Substitutions in a minibinder for an Rrf2 family regulator

The target is an Rrf2 family transcriptional regulator from Bacteroidota.

Target sequence: MFSKTCTYAIKIVIHLANRHADGKDRSDLKDITEGIDSPMAFTAKVLQQLTRSGITESTRGRSGGISLSSPLTVSMADVIQAIDGDALMSGCLLGFKECSDSHPCPMHHKYKPIRAQLNTALINTSMNGLASAMATTNSHLKEPSAN

Starting binder sequence: GGEEEDSESERKELKALYNQLVKIKEKLMKLLIEMIDDGDYDEEMIRQIIKAIAILQFLIEMLQDILDNS

Predicted starting complex, target first:
């Protein structure tokens, strides 16, 4: 249930990154909903969380829309923290604080290095980079169009 | 011209990321099994590991789709 919210947050950010790359800095809710194939009410709820966390910004009015606040630098870690920040570690995606200073179990020292590897991978995953890969790589490796 | 080489290099980087995420997921799954077998577990740590595995599975599937369609 909560991983579904995070999944759609990732899809929304990729969609907006692609729009930014196309020079279309602003999207409305209808565009995003259609782009990620999600119910409008659910999409709006996820966007509200992304805006509250500073990942997206929303401008009301006739020329308003939704856009990424930092389209070139937003990472996968940023998106996951915006949705599940407290669930994975307070103030940090995976938390680099030792699990328990007063009661370390044998599994604690095994988990810490794996958590560090995961956090590094997520921090180094650029949402702009993912969006670019989806748009660019397909154009040169696909078979010619039937049309 | 290095655009075609840059695209191939980008694909190699995505494949490396995919493999890295799979290895991390496997390590977390093994750790989860060890915690259950030993009976020595921290409920909060288990919840974080399960959530991390779920996020990894989604990313692995997304990267697989990109690599398969390229």
């Amino acid at each position: 249930m909560f991983s579904k919210t995070c999944t759609y947050a990732i899809k929304i950010v990729i969609h907006l990154a692609n729009r930014h790359a196309d020079g279309k800095d602003r999207s409305d809710l209808k565009d995003i909903t259609e782009g990620i194939d999600s119910p409008m009410a659910f999409t709006a709820k996820v966007l509200q969380q992304l805006t509250r966390s500073g990942i997206t910004e929303s401008t009301r009015g006739r020329s308003g829309g939704i856009s990424l606040s930092s389209p070139l630098t937003v990472s996968m870690a940023d998106v996951i923290q915006a949705i599940d920040g407290d669930a994975l570690m307070s103030g940090c995606l995976l938390g680099f604080k030792e699990c328990s200073d007063s009661h370390p179990c044998p599994m604690h020292h095994k988990y810490k290095p794996i958590r560090a590897q995961l956090n590094t991978a997520l921090i180094n995953t650029s949402m702009n980079g993912l969006a670019s890969a989806m748009a660019t790589t397909n154009s040169h490796l696909k078979e010619p169009s039937a049309n | 011209g290095g655009e075609e080489e840059d695209s191939e290099s980008e694909r190699k980087e995505l494949k490396a990321l995919y493999n890295q995420l799979v290895k991390i997921k496997e390590k977390l799954m093994k750790l989860l099994i060890e915690m259950i077998d030993d009976g020595d577990y921290d409920e909060e740590m288990i919840r974080q590991i399960i959530k991390a595995i779920a996020i990894l599975q989604f990313l692995i599937e997304m990267l697989q789709d990109i690599l398969d369609n390229s």

All structures and binding effects described here come from computed models of the complex, not from measurements.

Candidate 1. What happens when the starting binder changes from E to D at position 44, in its second helix? Prediction: The substitution is harmless. Neither side chain holds a steady contact with the target, so shortening it while keeping the charge seems to matter little. The starting design remains the running best.

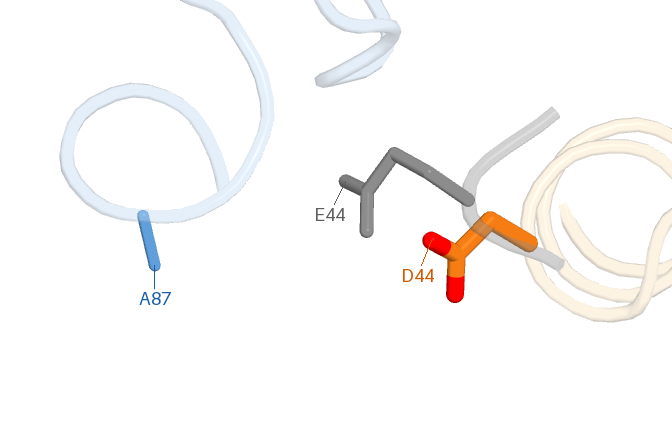
E to D at binder position 44 near target A87, with the old side chain gray, the new one orange and the target's residues blue. Each close-up shows one of several predicted models, with close polar atoms joined by dashes; only those that persist from model to model count as bonds in the text.

Candidate 2. How does the binder respond to M to I at position 45, in the second helix? Prediction: The effect is neutral, and the running best stays. M45 rests against target H108 and Y111, whereas the shorter, branched isoleucine has no lasting contact. Binder M62 gains packing with target I14, which may offset the loss.

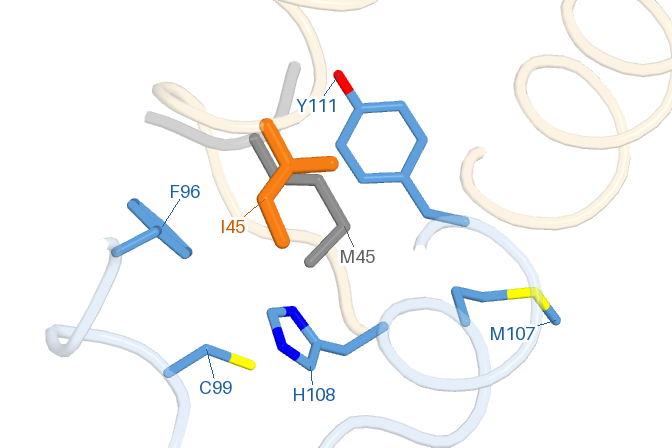
M to I at binder position 45, with target M107, H108 and Y111.

Candidate 3. What is the effect of L to I at position 31, in the first helix? Prediction: It is negative, so the substitution is dropped. Leucine packs against target M107, K110 and Y111, and isoleucine trades Y111 for I114. Binder I55 also loses target I80, while binder M62 gains target I10. Both side chains are equally large and similarly hydrophobic, which suggests that shape matters here.

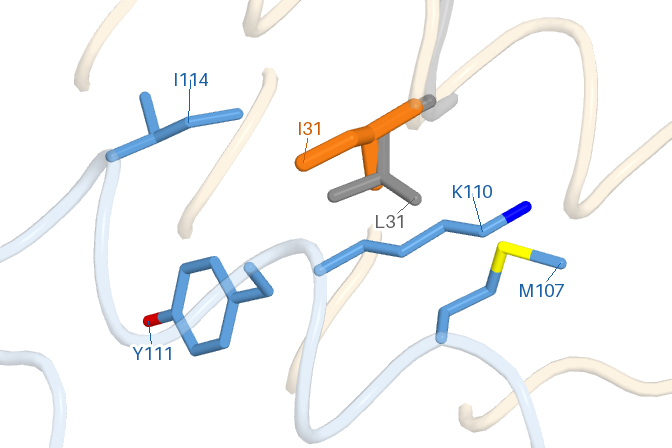
L to I at binder position 31, with target M107, K110, Y111 and I114.

Candidate 4. What follows from K to S at position 27 together with L to E at position 31, both in the first helix? Prediction: This candidate binds more weakly and is set aside. S27 still touches target I114 but lacks the lysine's hydrogen bond to Q117. E31 keeps the leucine's target neighbors, M107, K110 and Y111, while bringing a charge to a largely hydrophobic patch. Either change could be responsible, and new second-helix packing against target C6, K11 and I14 does not compensate.

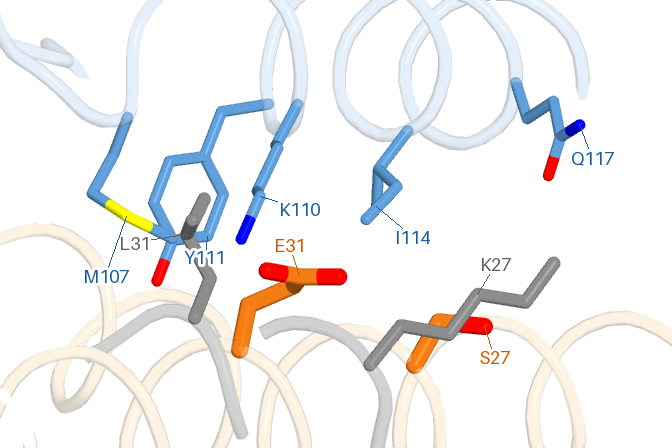
K to S at binder position 27 and L to E at position 31, with target M107, K110, Y111, I114 and Q117.

Candidate 5. Does Q to M at position 48, in the second helix, alter binding? Prediction: Binding is about the same, and the starting design is retained. Glutamine only grazes target Y111 and R115, and methionine only grazes C92. One marginal contact replaces another.

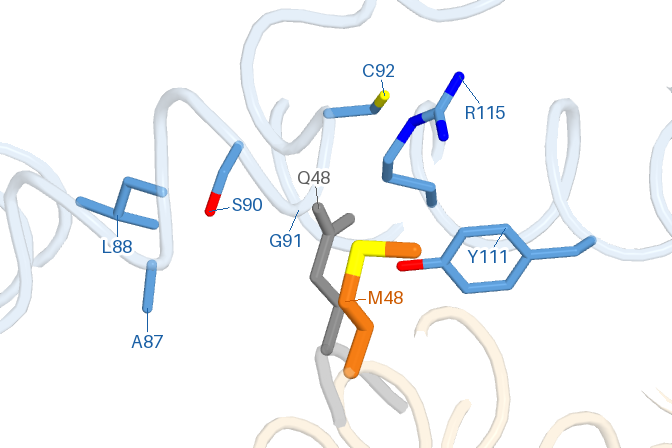
Q to M at binder position 48, with target C92, Y111 and R115.

Candidate 6. How does K to Y at position 51, in the second helix, affect the complex? Prediction: It binds more tightly, and this candidate becomes the running best. The lysine lies against target D84. Tyrosine keeps that contact, adds a hydrogen bond to D84, and packs against target M1, F2 and L93. Binder Q48 also settles against target Y111. The likely explanation is that tyrosine suits a mixed surface, offering a ring to the hydrophobic residues and a hydrogen-bond donor to the aspartate.

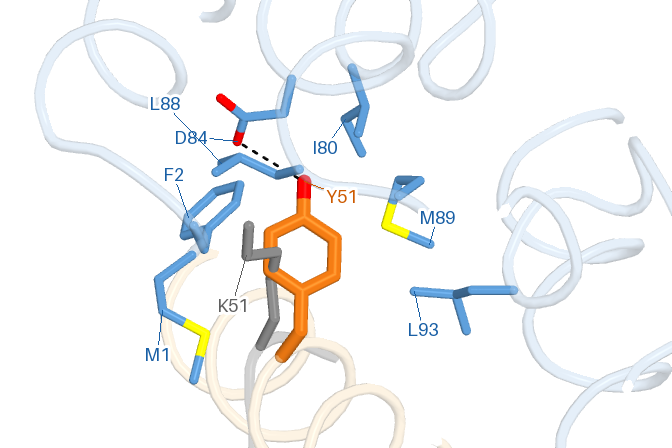
K to Y at binder position 51, with target M1, F2, D84 and L93.

Candidate 7. With Y51 in place, what does R to Y at position 47, one helical turn away, do? Prediction: It is harmless and is not carried forward. Arginine brushes target L88, while tyrosine packs against it and forms a hydrogen bond with the backbone of target M1. Binder S70 loses its contact with target T137, so local gains may be balanced elsewhere.

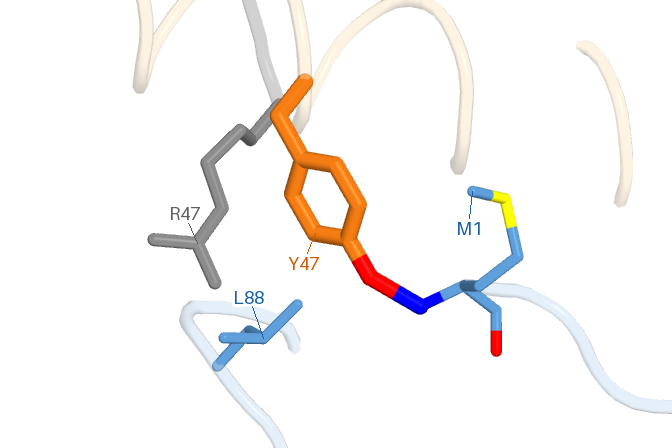
R to Y at binder position 47, with target M1 and L88.

Candidate 8. What comes of A to L at position 54, in the second helix? Prediction: There is little change, and the running best stands. Alanine already touches target F2, and leucine meets the same ring without finding another partner. The added bulk appears to offer little.

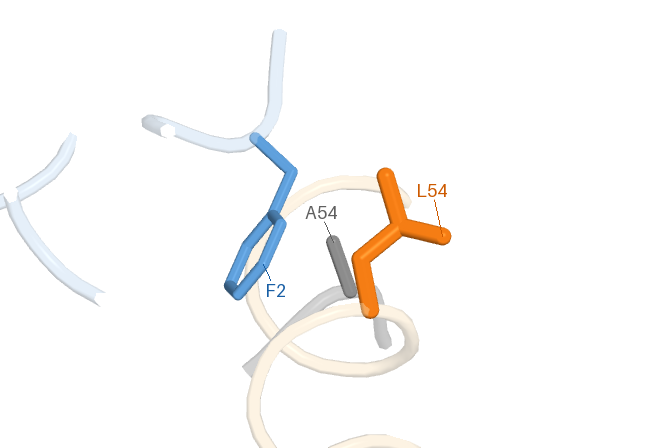
A to L at binder position 54, with target F2.

Candidate 9. How does the binder fare with L to F at position 28, in the first helix, and D to Y at position 42, in the connecting loop? Prediction: The pair is neutral and is not kept. F28 retains the leucine's packing against target Y111 and I114 and also reaches L118. Y42 gives up the aspartate's hydrogen bond to target H108 and lies against C105. Binder M45 loses target H108 and binder Q48 loses target Y111, so gains and losses may cancel.

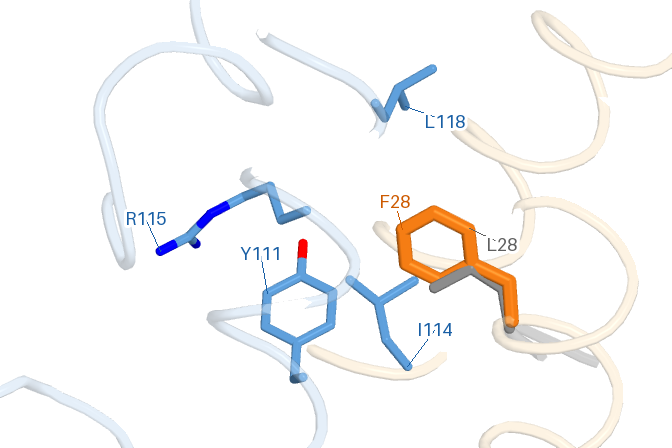
L to F at binder position 28, with target Y111, I114 and L118.

Candidate 10. What results from L to Q at position 17, in the first helix, and A to D at position 52, in the second? Prediction: The pair is helpful, and both substitutions join Y51 in the running best. L17 has only glancing contact with target T125, whereas Q17 hydrogen-bonds to it. A52 skims target L93 and L118, whereas D52 packs against L118 and hydrogen-bonds to Y111. Binder I55 gains target L122, though binder Q48 loses a hydrogen bond to target Y111 and binder I66 loses target T137. Pairing polar side chains with the target's hydroxyl groups plausibly explains the gain, but neither substitution is tested alone.

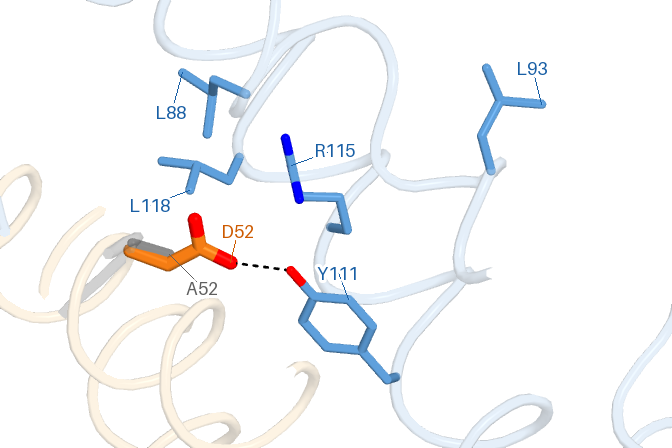
A to D at binder position 52, with target L93, Y111 and L118.

Candidate 11. What do L to I at position 67 and S to L at position 70, near the binder's C terminus, change? Prediction: They are harmless, and the running best is unchanged. Position 67 has no stable target contact with either residue. At position 70, leucine rests on target T137 just as serine does, with no new partner for its larger surface.

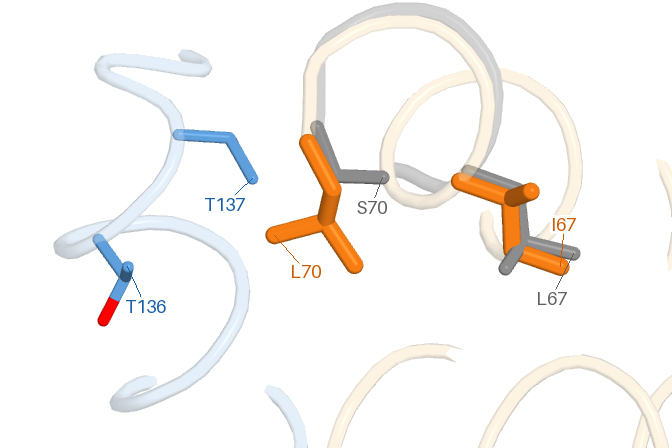
L to I at binder position 67 and S to L at position 70, with target T136 and T137.

Candidate 12. What is the outcome of D to V at position 42, in the loop? Prediction: The effect is neutral, so D42 stays. In the running best, aspartate only brushes target F96, while valine packs against C105. Tyrosine reaches the same cysteine in candidate 9, also without an overall gain, suggesting that this contact is worth little.

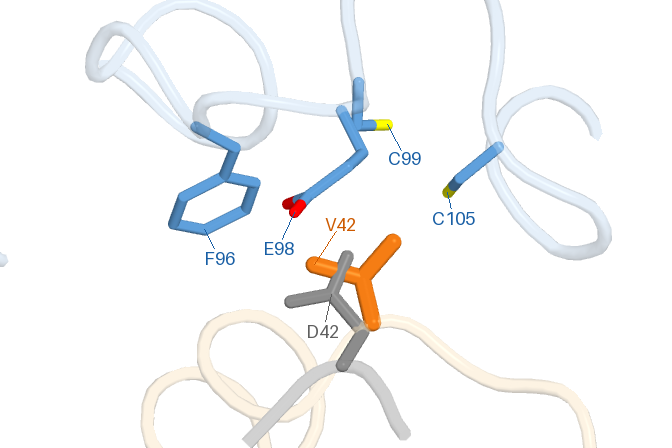
D to V at binder position 42, with target F96 and C105.

Candidate 13. How do E to L at position 3, in the first helix, and L to H at position 63, in the second, affect binding? Prediction: It is about unchanged, and neither is adopted. Position 3 makes no lasting target contact, and both residues at position 63 just graze target L130. Binder Y51 gains target A87, while binder Q17, A54 and I55 lose their contacts with target T125, F2 and L122, respectively. The contacts do not explain why these losses cost so little.

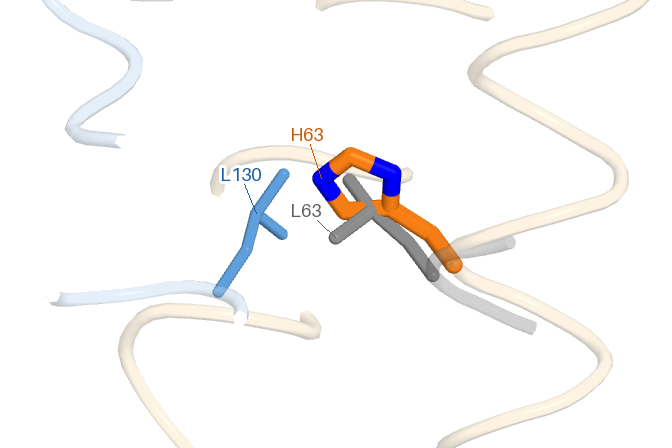
L to H at binder position 63, with target L130.

Candidate 14. What happens with E to Q at position 10, in the first helix? Prediction: The substitution is harmless and is left behind. Glutamate has no steady partner, while glutamine hydrogen-bonds to target S132 and T136 and packs against A133. Hydrogen bonds at the rim of an interface compete with water, which may be why these bring no clear benefit.

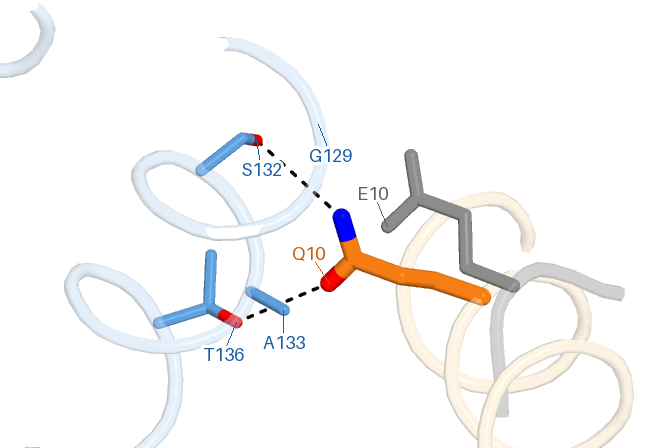
E to Q at binder position 10, with target S132, A133 and T136.

Candidate 15. What is the effect of M to S at position 62 and N to M at position 69, both in the second helix? Prediction: The pair is harmful and is discarded. M62 packs against target I14, a contact that the small, polar serine does not maintain. N69 skims target T137 and S139, and M69 skims only T137. Lost hydrophobic packing at position 62 is the likelier cause, although the two changes are not separated.

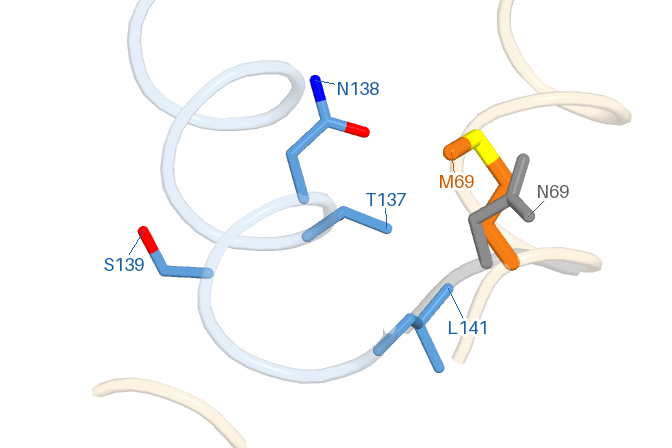
N to M at binder position 69, with target T137 and S139.

Candidate 16. What do Q to M at position 48 and A to S at position 54, both in the second helix, do together? Prediction: Their effect is neutral, and the running best holds. Methionine lies against target Y111 as glutamine does. Serine loosens the alanine's contact with target F2, only brushing it and M1. Alongside candidates 5 and 8, this suggests some tolerance at both positions.

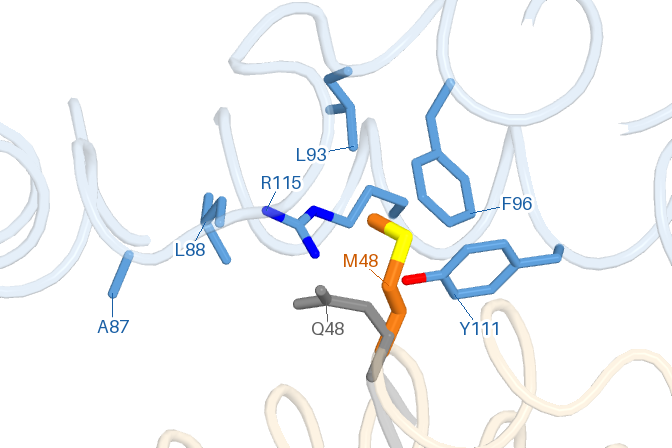
Q to M at binder position 48, with target L88, Y111 and R115.

Candidate 17. How does the complex respond to I to M at position 46 and N to K at position 69, at opposite ends of the second helix? Prediction: Binding hardly changes, so neither is kept. Position 46 has no steady target contact before or after. K69 packs against target S139, where asparagine only grazes S139 and T137, but this peripheral contact seems to add little.

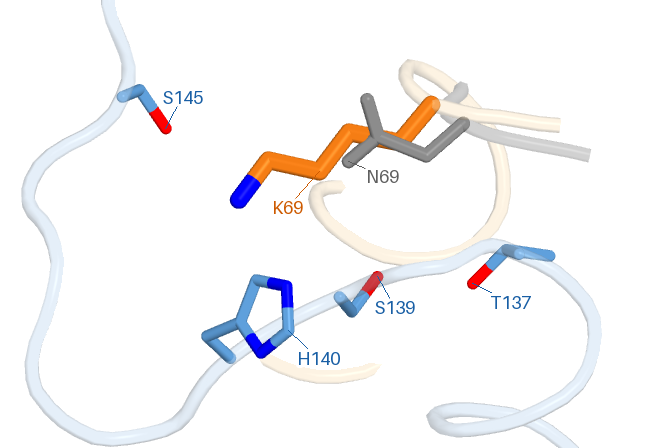
N to K at binder position 69, with target T137 and S139.

Candidate 18. What follows from Q to L at position 48 and I to P at position 66, both in the second helix? Prediction: This is a poorer binder, and the running best stays. L48 keeps the glutamine's packing against target Y111. I66 sits against target A133 and M134, whereas P66 meets M134 and T137. Binder S70 loses target T137, while binder M62 gains target I10 and M134 and binder L63 gains target L130. Proline lacks the backbone hydrogen that a helix uses for bonding, making it the likelier cause, though L48 could contribute.

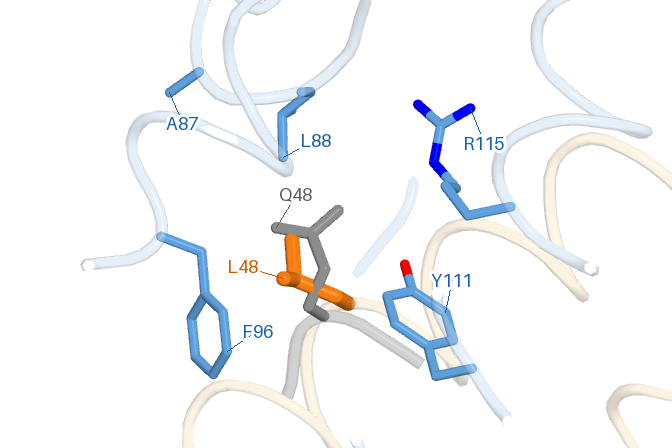
Q to L at binder position 48, with target L88, Y111 and R115.

Candidate 19. What results from L to K at position 31, in the first helix, and D to L at position 65, in the second? Prediction: The effect is negative, and both are dropped. L31 packs against target K110 and Y111, while K31 exchanges Y111 for I114 and puts a positive charge beside K110. Binder E34 loses its salt bridge to that target lysine. L65 packs against target S139, which aspartate only brushes; binder N69 gains a hydrogen bond to S139, and binder S70 loses target T137. Position 31 is the stronger suspect, since every candidate replacing its leucine fares worse, but K31 is not tested alone.

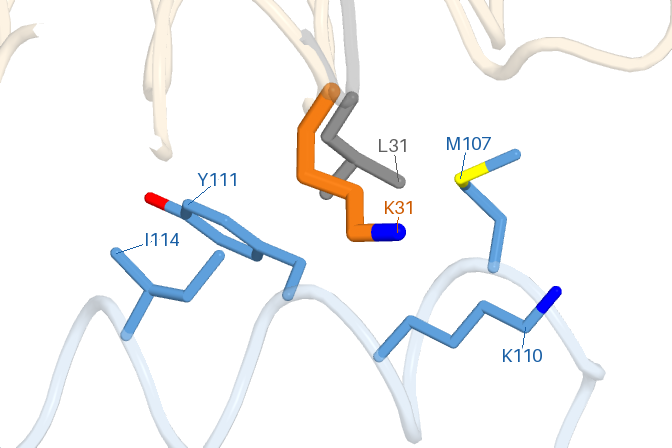
L to K at binder position 31, with target M107, K110, Y111 and I114.

The best design overall is candidate 10, which carries K to Y at position 51, L to Q at position 17 and A to D at position 52. It is a far better predicted binder than the starting design, and its interface is modelled with confidence.

Final binder sequence: GGEEEDSESERKELKAQYNQLVKIKEKLMKLLIEMIDDGDYDEEMIRQIIYDIAILQFLIEMLQDILDNS

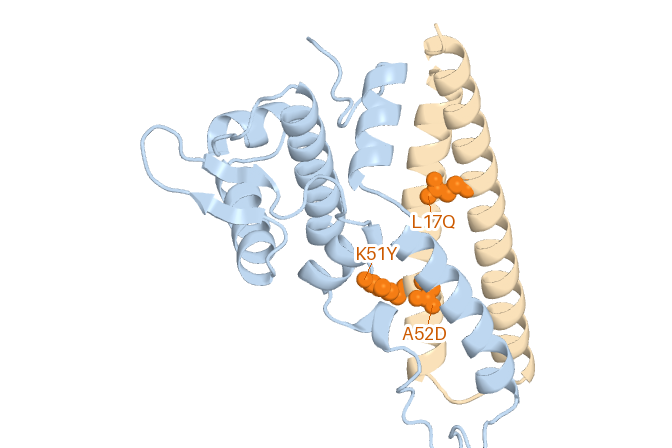
The whole final complex, with the target pale blue, the binder pale orange and the side chains that differ from the start shown as orange spheres.

Against this target, the predictions favor hydrophobic packing supported by well-placed polar groups. On the binder's first helix, I24, L28 and L31 cover the target helix bearing K110, Y111, I114 and L118, with leucine the preferred residue among those tried at position 31. Alongside them, binder K27 hydrogen-bonds to target Q117 and binder E34 forms a salt bridge with target K110. On the second helix, hydrophobic I55, F58, M62 and I66 meet target F2, I10, I14, I80, L122 and M134.

The clearest single gain is tyrosine at binder position 51, with its ring against target F2 and a hydrogen bond to target D84. Binder Q17 and D52 are favored as a pair, supplying hydrogen-bond partners for target T125 and Y111.

The predictions argue against replacing binder L31 and, less directly because these come in pairs, against serine at position 27 or 62 and proline at position 66. Extra contacts at binder positions 10, 42, 47 and 69, or more bulk at 54 and 70, bring no clear predicted benefit.